User: What chemical problem does this site on a bacterial asparagine synthetase domain-containing protein pose for a 68-residue minibinder?

Target: MRYLLQPIPFSVRAYSLPDLFAGKLHAVLFRKWGSRVKGRDWYDMVWFAGRHPSVSLTHLEQRMRQSGNWTEPKSLDAADLRRLLLDAVARLDIDQARAEVVPFVRDRRALDVWSAGFFTDVIGRITPASGTGDKP

Starting binder: MSEFEEVIEYIIDQIFQVIRYLKKNGGSEEEIKNYAYYVLADAVDDFGIYSPEIYKLAEEIVEEILKQ

Advisor: The target mixes aromatic and aliphatic side chains with many charged ones, so the binder's three helices must cover greasy surface without stranding charges. Every structure and outcome here comes from a prediction model, and none is confirmed by experiment.

User: What does the binder edit Y10→I do?

Advisor: It ranks far worse than the start. In the first helix, Y10 lies against the target's Y43, D44 and W47 and hydrogen-bonds to D44. With isoleucine, the model cannot place the binder reliably. A short, branched side chain probably cannot replace the ring's broad face.

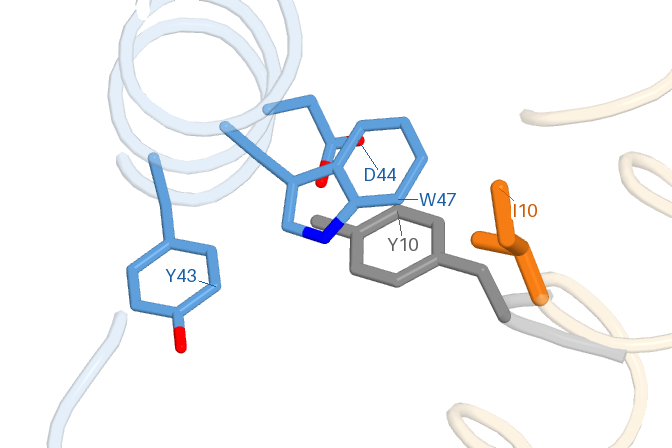
Y10→I beside the target's Y43, D44 and W47, with the old side chain gray, the new one orange and target residues blue. Only one of the repeated predictions is pictured each time, with dashes for its possible hydrogen bonds; the text goes by what most predictions agree on, which may be fewer bonds.

User: And Q17→L/E64→M?

Advisor: This variant ranks lower. Q17 in the first helix meets the target's F104, V105 and R106, while E64 in the third touches its L5. Both edits remove polar groups, but no dependable pose remains to show which does the harm.

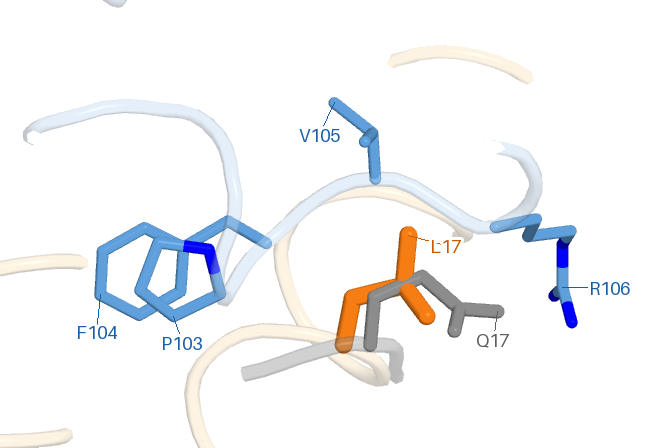
Q17→L with the target's F104, V105 and R106.

User: How about D42→F/E60→Y?

Advisor: The modelled interface deteriorates, and the pose becomes uncertain. D42 in the second helix forms salt bridges with the target's R31, K38 and R40, and E60 in the third hydrogen-bonds to its Q6. Losing an acid amid three positive charges is a plausible cause, though not an isolated one.

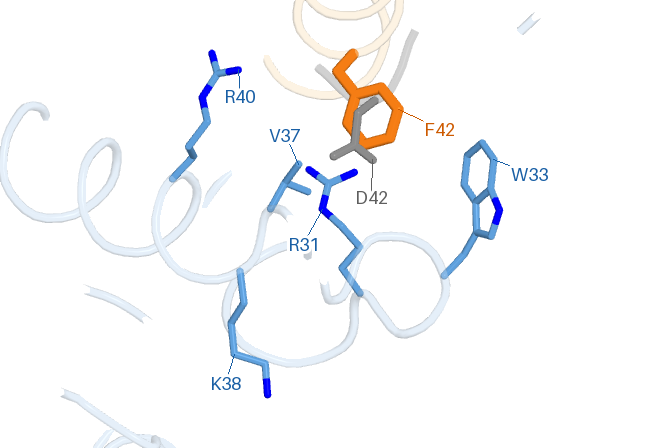
D42→F near the target's R31, K38 and R40.

User: What about F16→E?

Advisor: The ranking is about the same, so the start remains the current lead. F16 in the first helix rests on the target's M1 and Y3, whereas glutamate finds no lasting partner. The binder shifts, and its F4 and E5 lose contacts too, suggesting that this ring's packing is dispensable.

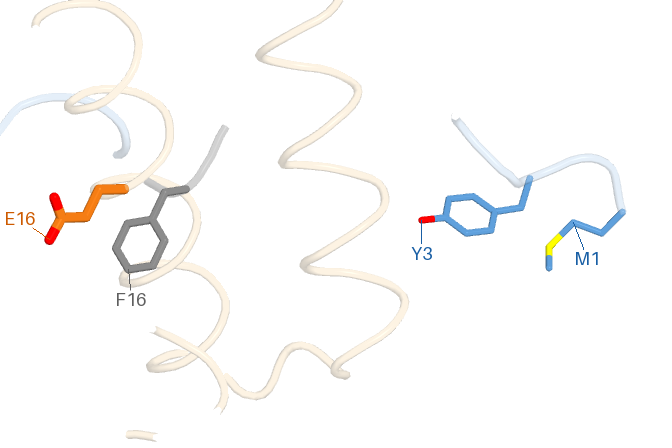
F16→E beside the target's M1 and Y3.

User: What happens with D13→L/V39→L?

Advisor: By the model, it is less likely to bind. D13 in the first helix pairs with the target's R106, and V39 in the second sits against its R40 and F104. No reliable pose emerges, and either the lost charge or the added bulk could be responsible.

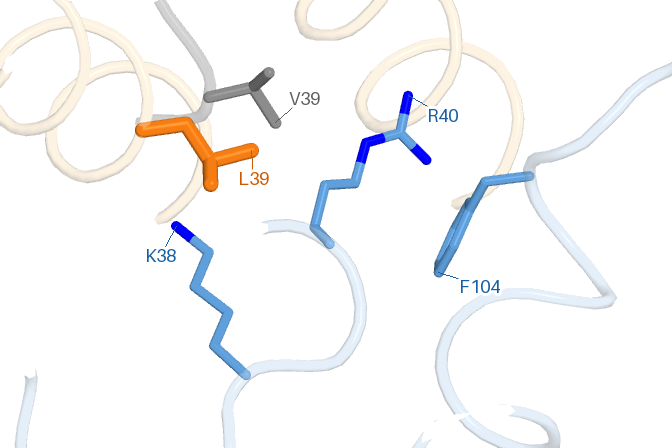
V39→L near the target's K38, R40 and F104.

User: And E3→N/D42→Y?

Advisor: It ranks worse, with no trustworthy placement. E3, near the binder's N-terminus, touches the target's L17 and H52. Tyrosine, like phenylalanine, cannot supply D42's salt bridges, which may explain both setbacks, although each involves a second edit.

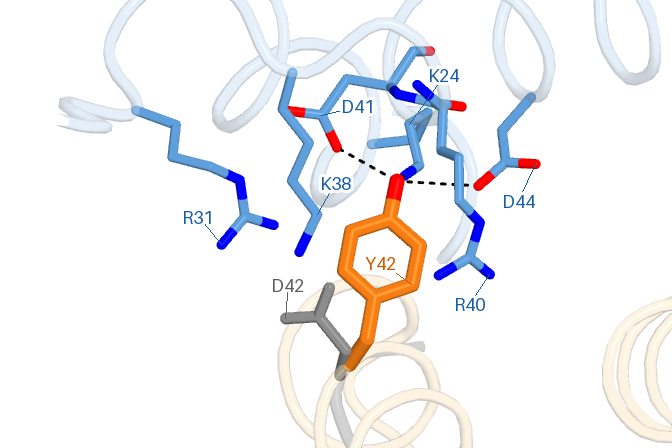
D42→Y near the target's R31, K38 and R40.

User: How does Q17→W/V39→D fare?

Advisor: It ranks about level and is not kept. W17 still touches the target's F104 and R106 but loses V105. D39 trades packing for a salt bridge to the target's R40, while the binder's D42 loses its own bridge to that arginine and Q14 and V18 lose hydrogen bonds. Gains and losses may cancel.

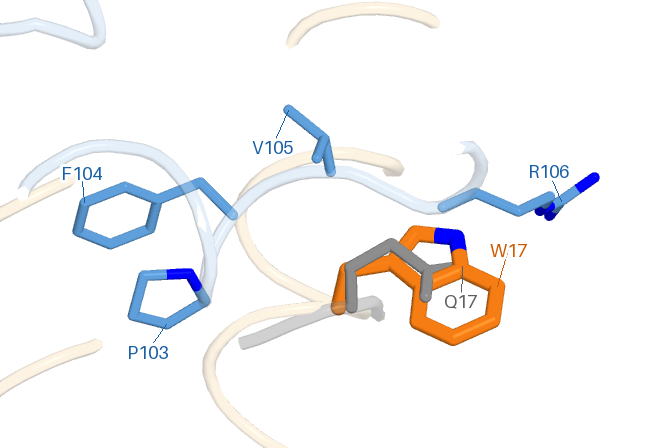
Q17→W with the target's F104, V105 and R106.

User: What does E6→M do?

Advisor: The modelled interface deteriorates sharply, leaving no reliable pose. E6 in the first helix lies against the target's W47, forms a salt bridge with R51 and hydrogen-bonds to H52. Methionine could offer similar packing, so the carboxylate is probably what matters.

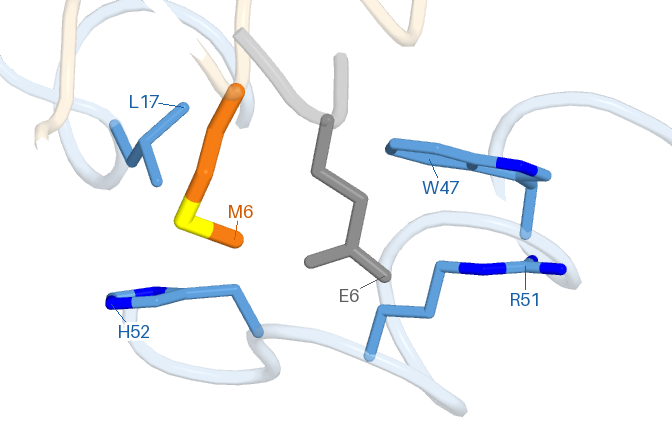
E6→M beside the target's W47, R51 and H52.

User: And Q17→N/Y50→Q?

Advisor: This ranks better and becomes the current lead. The shorter N17 keeps glutamine's three neighbours and adds a hydrogen bond to the backbone of the target's F104. In the loop after the second helix, Y50 has no consistent partner, whereas Q50 makes a backbone hydrogen bond with the target's S11. Either new bond could help, despite lost polar contacts at the binder's E5 and E60.

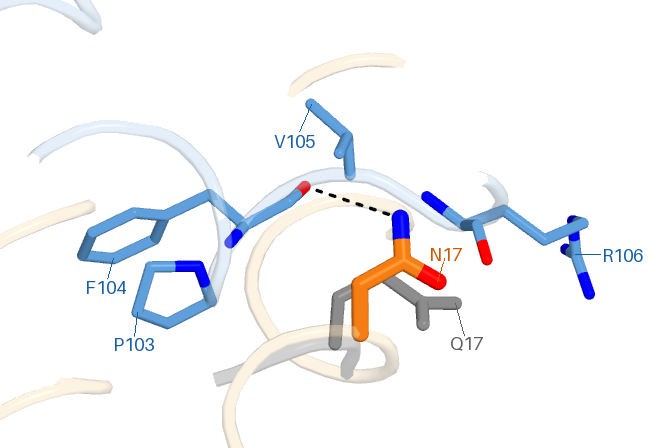
Q17→N with the target's F104, V105 and R106.

User: What about Y10→F on that design?

Advisor: The modelled interface improves, and the edit carries forward. F10 gives up the hydrogen bond to the target's D44 but still lies against Y43, D44 and W47. The binder's Q14 also moves from the target's R40 to Y43. Taken with the isoleucine result, this suggests that the ring matters and the hydroxyl is unnecessary.

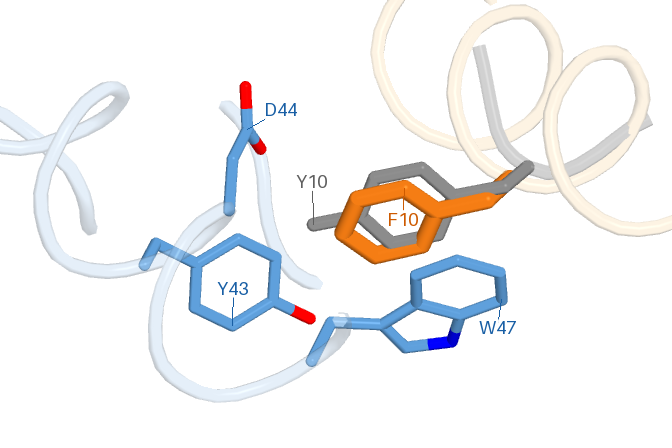
Y10→F beside the target's Y43, D44 and W47.

User: How about D42→W/D46→Y?

Advisor: It is far less likely to bind, by the model, which finds no convincing pose. D46, a turn beyond D42, forms salt bridges with the target's K24 and R31, despite its acidic D41 nearby. Two large rings replace both acids facing this basic patch, probably sacrificing charge pairing and perhaps crowding it.

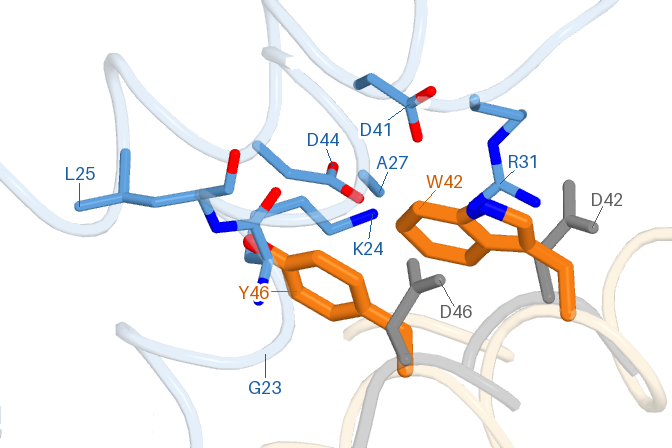
D42→W/D46→Y, laid onto the earlier design's pose, near the target's K24, R31 and D41.

User: And V39→T/F47→I?

Advisor: The pair ranks higher and becomes the current lead. V39 touches the target's F104, whereas the similarly sized, more polar T39 sits against R40 with a backbone hydrogen bond. At the end of the second helix, F47 contacts the target's L20 and F48, while the smaller I47 meets Y15. The binder's Q14, D46 and I49 also gain packing, so the helices may settle better, though neither edit can be credited alone.

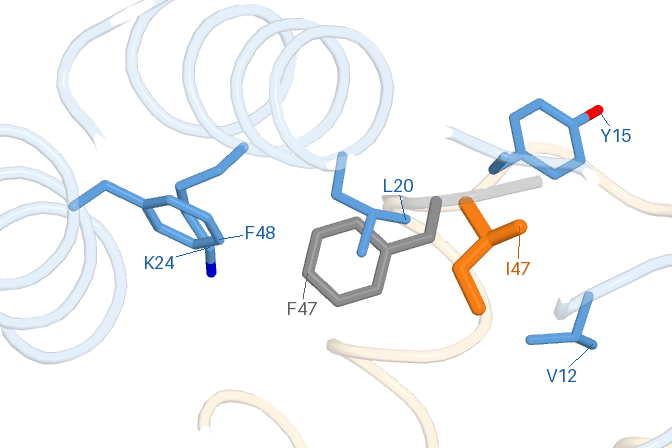
F47→I among the target's Y15, L20 and F48.

User: What happens with A43→M?

Advisor: It ranks far lower. The binder's A43, in the second helix, has no persistent target contact, and methionine only grazes the target's K24, R40 and D44. Meanwhile the binder's V18, T39 and D46 lose packing, suggesting that the extra bulk disturbs the fit.

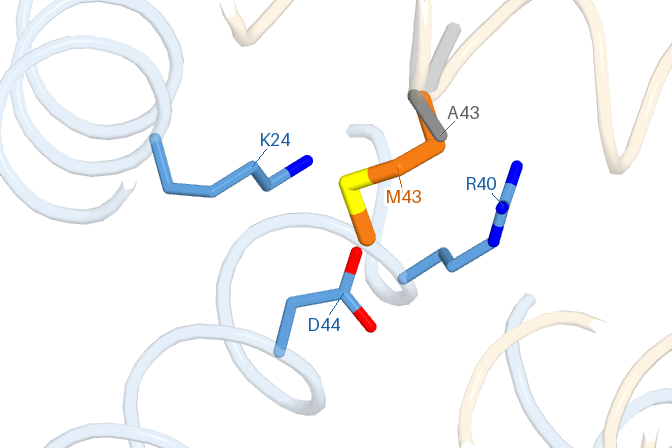
A43→M near the target's K24, R40 and D44.

User: And I11→Y/V18→F?

Advisor: The modelled interface deteriorates greatly. In the first helix, I11 makes no regular target contact, while Y11 reaches the target's D44 and hydrogen-bonds to it. F18 retains valine's contacts with the target's P103 and F104. However, the binder's T39 and D42 lose contacts with the target's R40, so the larger rings may displace the second helix.

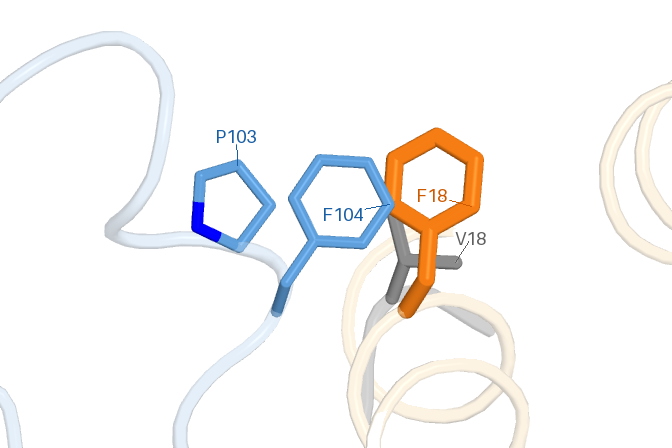
V18→F beside the target's P103 and F104.

User: What about A36→V/A43→M?

Advisor: This variant ranks much worse. Neither second-helix position holds a target contact before or after, yet the binder's I47, I49 and L57 lose packing. Since A43→M alone does similar damage, the effect of A36→V is unclear.

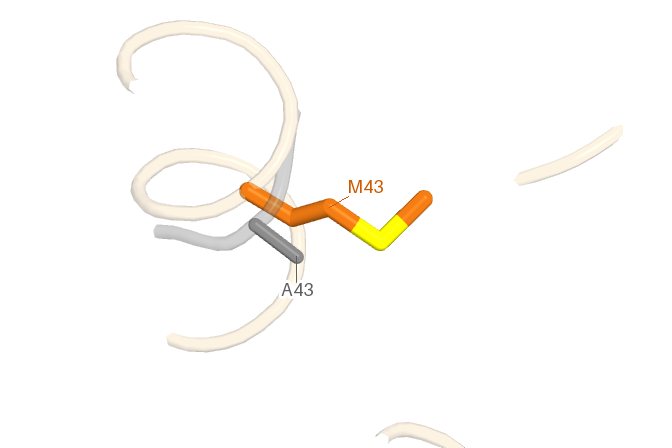
A43→M, with no target residue close enough to be drawn.

User: How does D45→N fare?

Advisor: The model makes it much less likely to bind. D45 in the second helix has a backbone hydrogen bond with the target's R63, which N45 scarcely reaches, and the binder's T39, D46 and I47 lose packing contacts. Negative charge may help near this basic surface, but the contacts do not fully explain so large a drop.

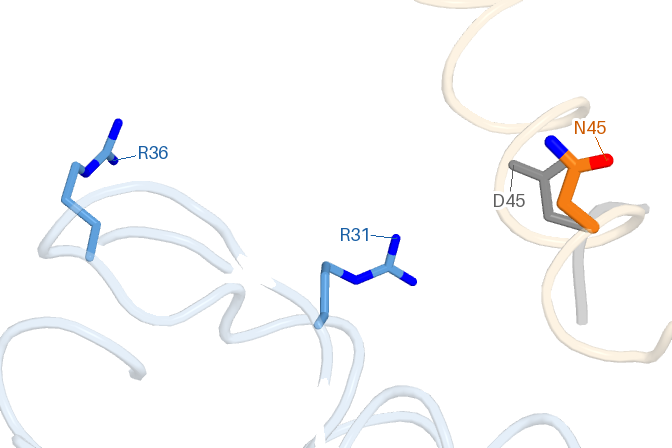
D45→N near the target's R31 and R36.

User: Which design is best overall?

Advisor: The one carrying Y10→F/Q17→N/V39→T/F47→I/Y50→Q. It ranks far better than the start, and its interface is confidently predicted.

Final binder: MSEFEEVIEFIIDQIFNVIRYLKKNGGSEEEIKNYAYYTLADAVDDIGIQSPEIYKLAEEIVEEILKQ

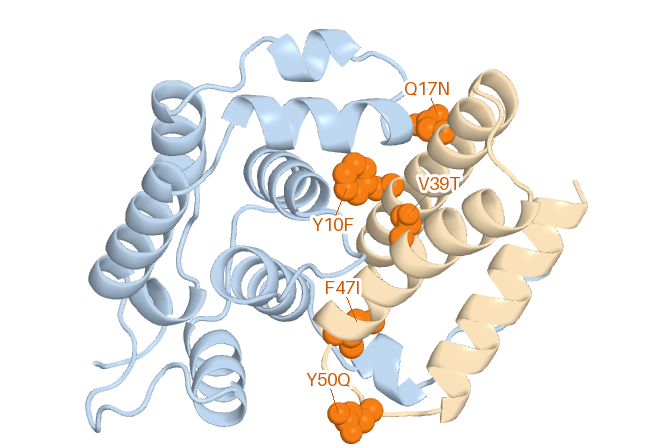
The whole final complex, with the target pale blue, the binder pale orange and side chains that differ from the start as orange spheres.

User: So what does this target want from a binder?

Advisor: The predictions favor an aromatic ring at binder position 10, preferably phenylalanine, against the target's Y43 and W47, and glutamate at 6 for its R51 and H52. They favor keeping aspartate at 45 and, on evidence from paired edits, at 42 and 46, facing the target's K24, R31 and R40.

The best design also places asparagine at 17 by the target's F104 backbone, threonine at 39 against its R40, isoleucine at 47 against its Y15, and glutamine at 50. These arrive in pairs, so their individual value is uncertain.

The predictions argue against neutralizing the key acids, removing the ring at 10, enlarging alanine 43 to methionine, or putting rings at both 11 and 18. A new contact can accompany a worse design when established contacts are lost elsewhere.